Q: The target is an SRPBCC family protein from the Terrabacteria group: MSTSESAVISVTIDAPFAKVAADLADPYTHSEWATEFIAGPAIAGPEEGTVIVPVPAMGGPTRYKVDADIQRGIIDLYLAPGDAPFGPPLPVRLVTNGDGVDVLWVLGRNEMMDDAAWSGAQASMARELEGLKARHEV

The starting minibinder is: MKSYYEAYTEENMDEKVDELLAPMLKYHESLGSEEEKEALYEKLREEYREFMKRKKAEFEAKQ

A: Every structure described here, and every gain, loss or tie in binding, is a computational estimate rather than a measurement.

Q: How do the binder swaps M24I and M52I rate together?

A: Very harmful, by prediction. Binder M24, in the first helix, nestles among target I43, I52, V53, P54 and P61, while M52, in the second helix, only grazes target A39, G40 and P41. The mutant cannot be placed reliably on the target, so there are no new contacts to compare, and neither swap can be singled out.

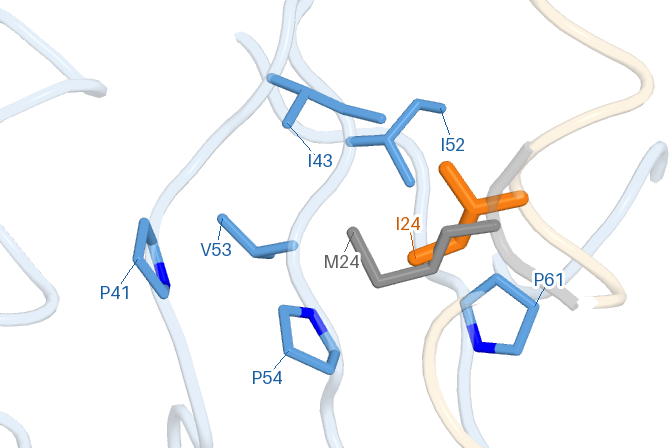
Binder M24I near target I43, I52, V53, P54 and P61, with the old side chain gray, the new one orange and target residues blue. These views use one predicted model apiece and draw its polar contacts as dashes; the description keeps to bonds found in a majority of the models.

Q: Is the Y48Q mutant a poorer binder than the starting design?

A: Yes, it is predicted to be poorer. Binder Y48, in the second helix, rests against target P41 and hydrogen bonds to its backbone. Glutamine still touches that proline but loses the bond, and having no ring, it probably covers the surface less well.

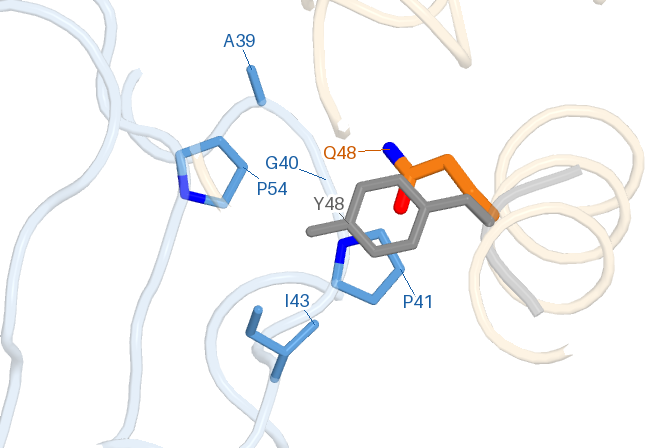
Binder Y48Q beside target G40, P41 and P54.

Q: Would ordering S3P give me a better binder than I have now?

A: Yes, a better one is expected, and it becomes the current lead. Serine, in the binder's opening loop, hardly reaches target T35, whereas proline lies against both T35 and E36. The backbone of binder M1 also gains a hydrogen bond to target R127, though binder Y5 and K55 give up some contacts. Proline may help by stiffening the loop while adding nonpolar surface.

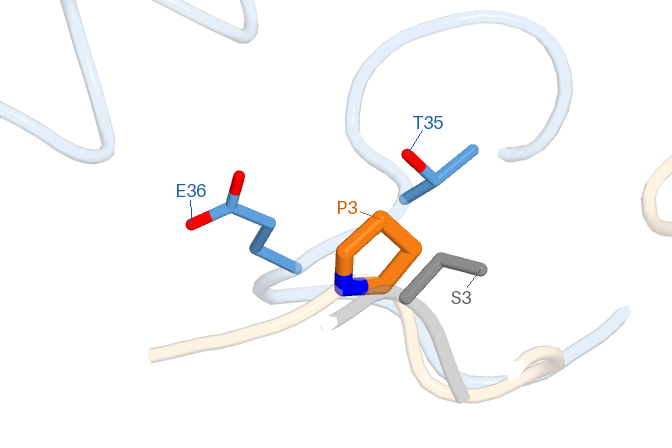
Binder S3P beside target T35 and E36.

Q: Would H28Q be a step backward?

A: Yes, predicted binding worsens sharply. Binder H28, in the first helix, touches target A44 and hydrogen bonds to its backbone. Glutamine keeps the bond but leans on target I43 instead, and binder Y27 loses touch with target P46. The bond alone seems insufficient, so the shape of the histidine ring may matter.

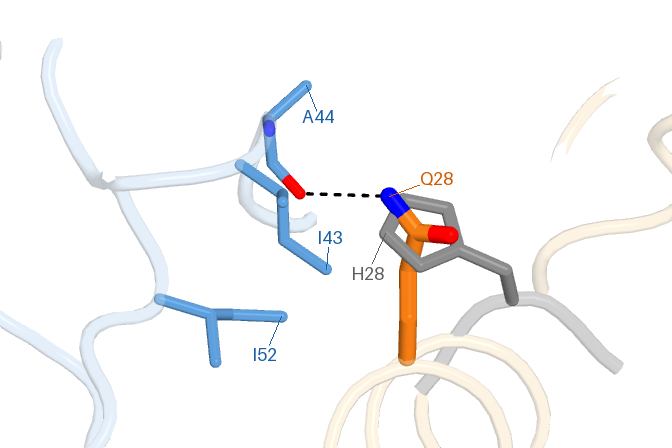
Binder H28Q near target I43, A44 and I52, with the old binder overlaid on the new pose.

Q: How does M24Y rate as a change to binding?

A: Strongly harmful, the predictions suggest. Tyrosine keeps most of methionine's partners and hydrogen bonds to the backbone of target V53, but binder H28 loses its hold on target A44, hydrogen bond included. A rigid ring may fit this nonpolar patch only at the expense of its neighbor along the helix.

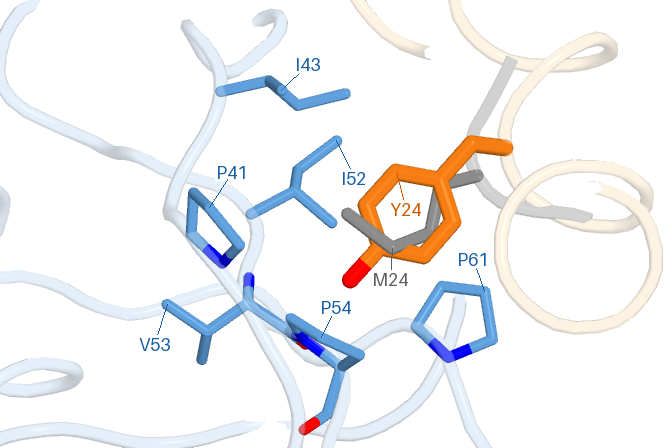
Binder M24Y among target I43, I52, V53, P54 and P61.

Q: Is the mutant with Y8V and Y27L a poorer binder than the current lead?

A: No, it is computed to be better, and both swaps join S3P in the current lead. Binder position 8 has no lasting target contact either way. Binder Y27 lies against target P46, I52, P61, R63 and G82, hydrogen bonding to the G82 backbone. Leucine drops that bond and keeps target I52, P61 and G82, while binder L31 takes up target P46 and R63, and binder H28 reaches target I52. The smaller side chain may let the helix settle, outweighing hydrogen bonds lost from binder M1 and Y4, but neither swap is tested alone.

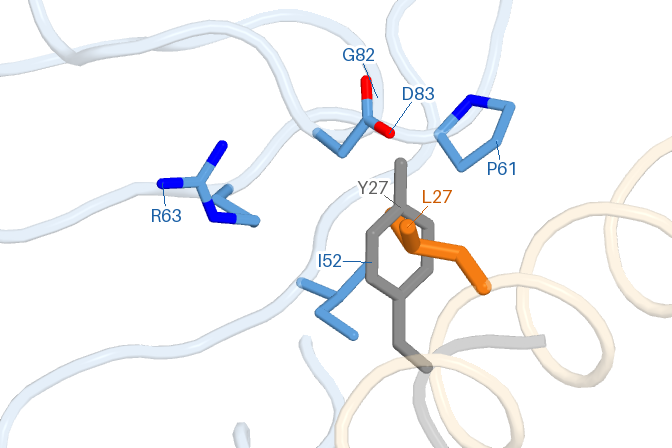
Binder Y27L near target I52, P61, R63 and G82, with the old binder overlaid on the new pose.

Q: Would ordering Y5F with A22I give me a better binder?

A: Yes, by prediction, and the current lead now carries both. Binder F5 touches target T35 just as the tyrosine does, and binder position 22 makes no persistent contact as alanine or isoleucine. The contacts do not explain the gain or show which swap supplies it.

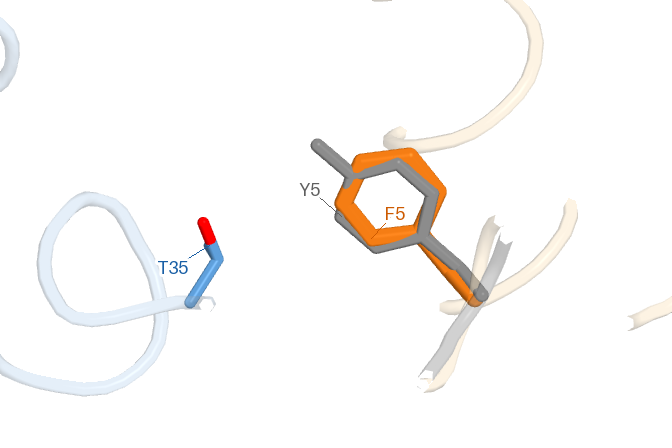
Binder Y5F beside target T35.

Q: Would L20F set this binder back?

A: Yes, modelled binding is far worse. Leucine and phenylalanine at this first-helix position both meet target A39 and P54, and the binder's opening loop even gains contacts, so the contacts leave the drop unexplained. The ring may simply be too bulky here.

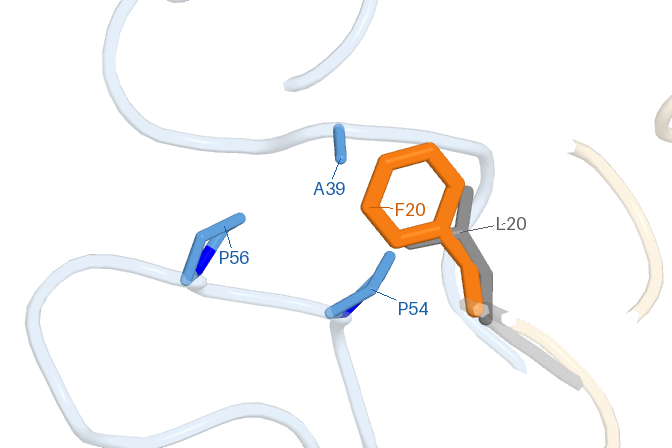
Binder L20F near target A39, P54 and P56.

Q: How would you rate F51T?

A: Harmful, according to the predictions. Binder F51, in the second helix, spreads over target S31, G40 and P41, while threonine reaches only P41. Binder L20 also loses target P54. Glycine leaves the target's backbone exposed, and a broad ring probably covers it better than a short, branched side chain.

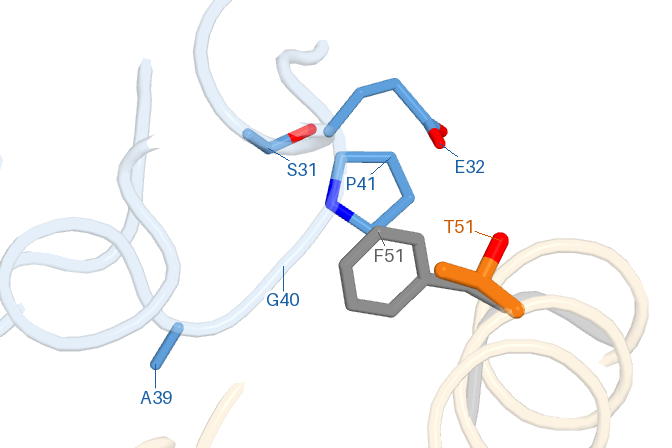
Binder F51T near target S31, G40 and P41.

Q: Does the mutant with L31K and Y48N bind more poorly than the current lead?

A: Yes, far more poorly by prediction, and it sits differently on the target. Binder L31 touches target P46 and R63, but lysine finds no stable partner. Binder Y48 covers target G40, P41 and P54, whereas asparagine lies by target I43 and A44, its hydrogen bond moving from the P41 backbone to that of A44. Both swaps remove nonpolar contact surface, and either could drive the shift.

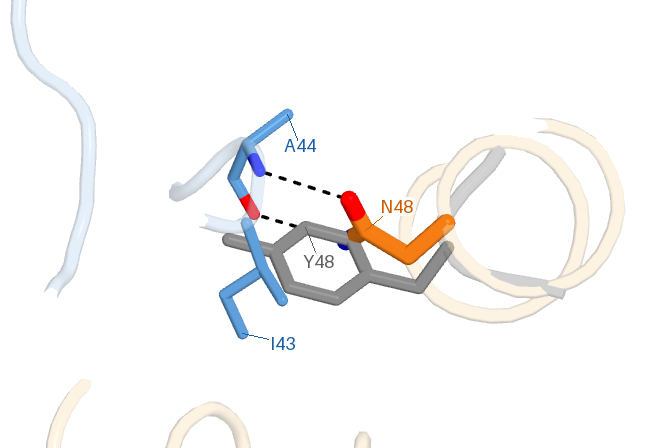
Binder Y48N near target I43 and A44, with the old binder overlaid on the new pose.

Q: Would I get a better binder by ordering P23I?

A: No, a much worse one is expected. Isoleucine touches target P61 as proline does, while binder L20 loses target P54 and binder K55 adds contact with target E32. Such small changes hardly explain the drop. Proline may shape the first helix in a way that suits this surface.

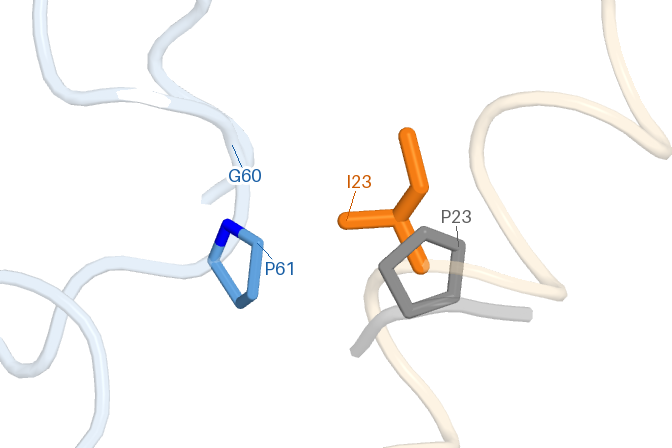
Binder P23I beside target G60 and P61.

Q: Would F51Y be a step backward?

A: No, the prediction is more like standing still, and the current lead keeps F51. Tyrosine preserves the ring's contacts with target S31, G40 and P41 and adds a hydrogen bond to the S31 backbone, while binder H28 loses target I43. The ring appears to do the useful work, with no net benefit from the hydroxyl.

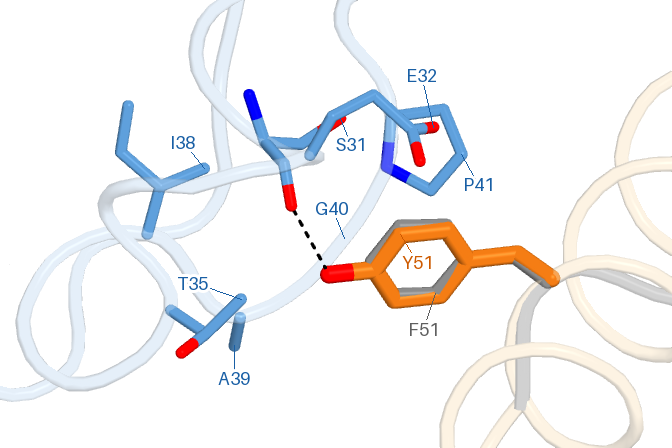
Binder F51Y near target S31, G40 and P41.

Q: How do Y4M and Y48I rate as a pair?

A: Harmful, as computed. Binder Y4 touches target A39, but methionine finds no regular contact. At binder position 48, isoleucine still meets target P41 but loses G40, P54 and the hydrogen bond, which its side chain cannot make. Binder M24 also slips from target V53 and P61. Either swap could contribute.

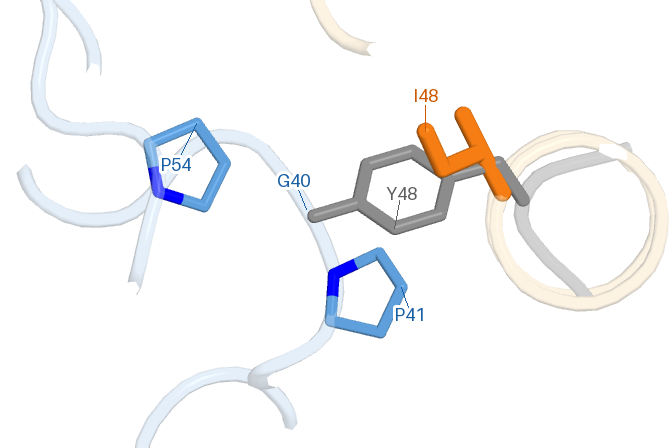
Binder Y48I near target G40, P41 and P54.

Q: Is the mutant with M24V and F51V a poorer binder than the current lead?

A: Yes, it is predicted to be much poorer. Valine at binder position 24 loses target V53, and at position 51 it loses target S31 and G40, keeping only P41. Both helices probably suffer from the shorter reach, though their shares cannot be separated.

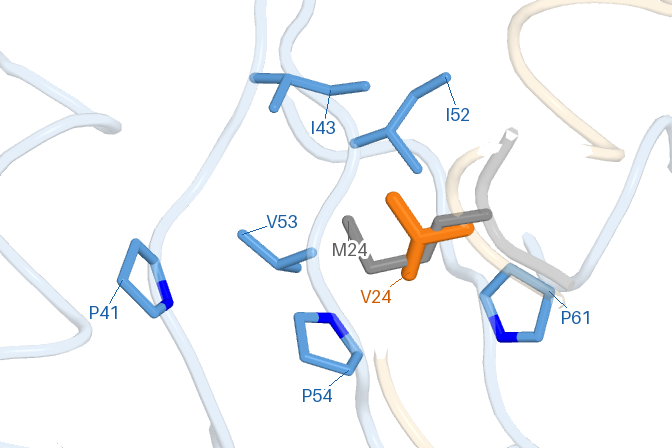
Binder M24V among target I43, I52, V53, P54 and P61.

Q: Would ordering H28Q with F51Y improve on what I have?

A: No, expect a far worse binder. Glutamine retains histidine's contacts with target I43 and I52 and its bond to the A44 backbone, and tyrosine again bonds to target S31. However, binder K55 loses its salt bridge to target E32. Since F51Y alone is neutral and H28Q alone hurts an earlier lead, H28Q is the likelier cause, though its own contacts do not show why.

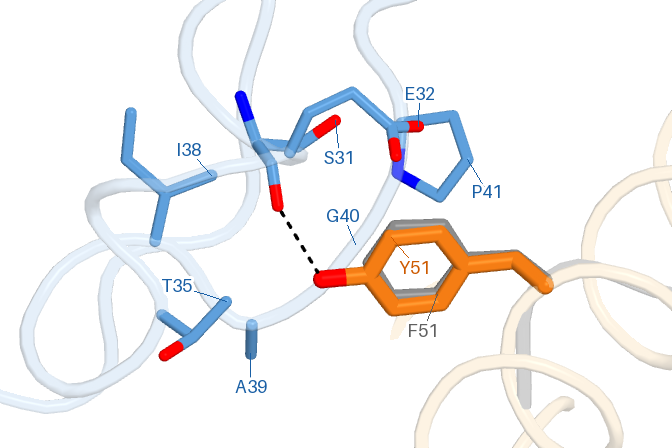
Binder F51Y near target S31, E32, G40 and P41.

Q: Would M24H be a step back?

A: Yes, computed binding worsens. Histidine keeps methionine's partners apart from target V53, but binder H28 loses target I43 and its bond to A44, and binder L31 loses target R63. As with tyrosine, a ring here seems to unsettle contacts farther along the helix.

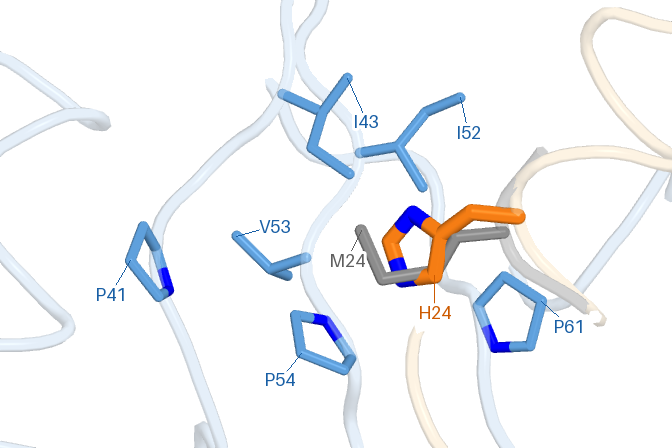
Binder M24H among target I43, I52, V53, P54 and P61.

Q: How would you rate M24Y combined with F51W?

A: Harmful, the predictions indicate. Tryptophan keeps phenylalanine's partners and adds target A39, but tyrosine gives up methionine's contacts with target V53 and P54. Binder L27 loses target I52, and binder H28 loses target I43 and the A44 bond. That lost bond echoes M24Y alone, while tryptophan's own effect remains unknown.

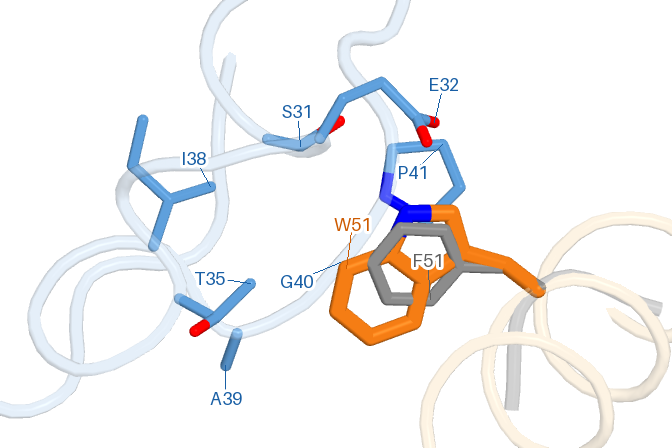
Binder F51W near target S31, A39, G40 and P41.

Q: Which design comes out best overall?

A: The one carrying S3P, Y5F, Y8V, A22I and Y27L. It is predicted to bind far better than the starting design, with a confidently modelled interface.

Its sequence is: MKPYFEAVTEENMDEKVDELLIPMLKLHESLGSEEEKEALYEKLREEYREFMKRKKAEFEAKQ

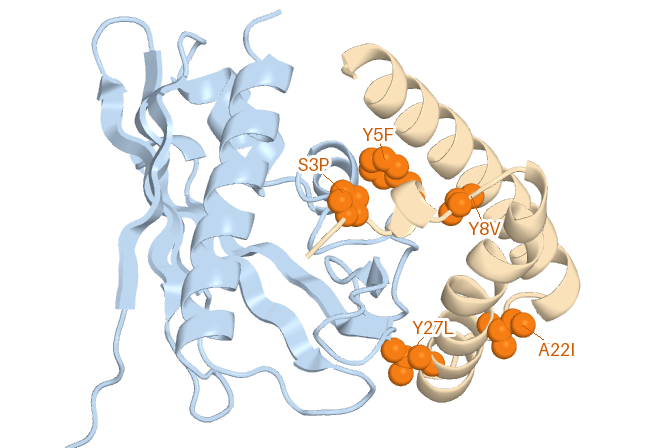
The whole final complex, with the target pale blue, the binder pale orange and side chains that differ from the start as orange spheres.

Q: What does this target want from a binder?

A: The predictions favor closely fitted nonpolar side chains, supported by hydrogen bonds to the target's backbone. On the binder's first helix, that means flexible M24 in the patch formed by target I43, I52, V53, P54 and P61, flanked by binder L20 and P23, with H28 bonding to target A44. Leucines at binder positions 27 and 31 extend the contact toward target P46 and R63, although L27's benefit is seen only alongside Y8V.

On the second helix, they favor Y48, which both covers and hydrogen bonds to target P41, and phenylalanine or tyrosine at position 51 over target S31, G40 and P41. Binder R54 and K55 pair with the negative charge of target E32, though neither is varied. In the opening loop, they favor proline at position 3 against target T35 and E36.

They argue against rings at binder position 24, phenylalanine at 20, isoleucine at 23, glutamine at 28 and losing the aromatic ring at 48 or 51. Short, branched side chains at 24 also fare badly, though only tried in pairs. An added hydrogen bond does not by itself improve predicted binding, especially when neighboring residues lose their fit.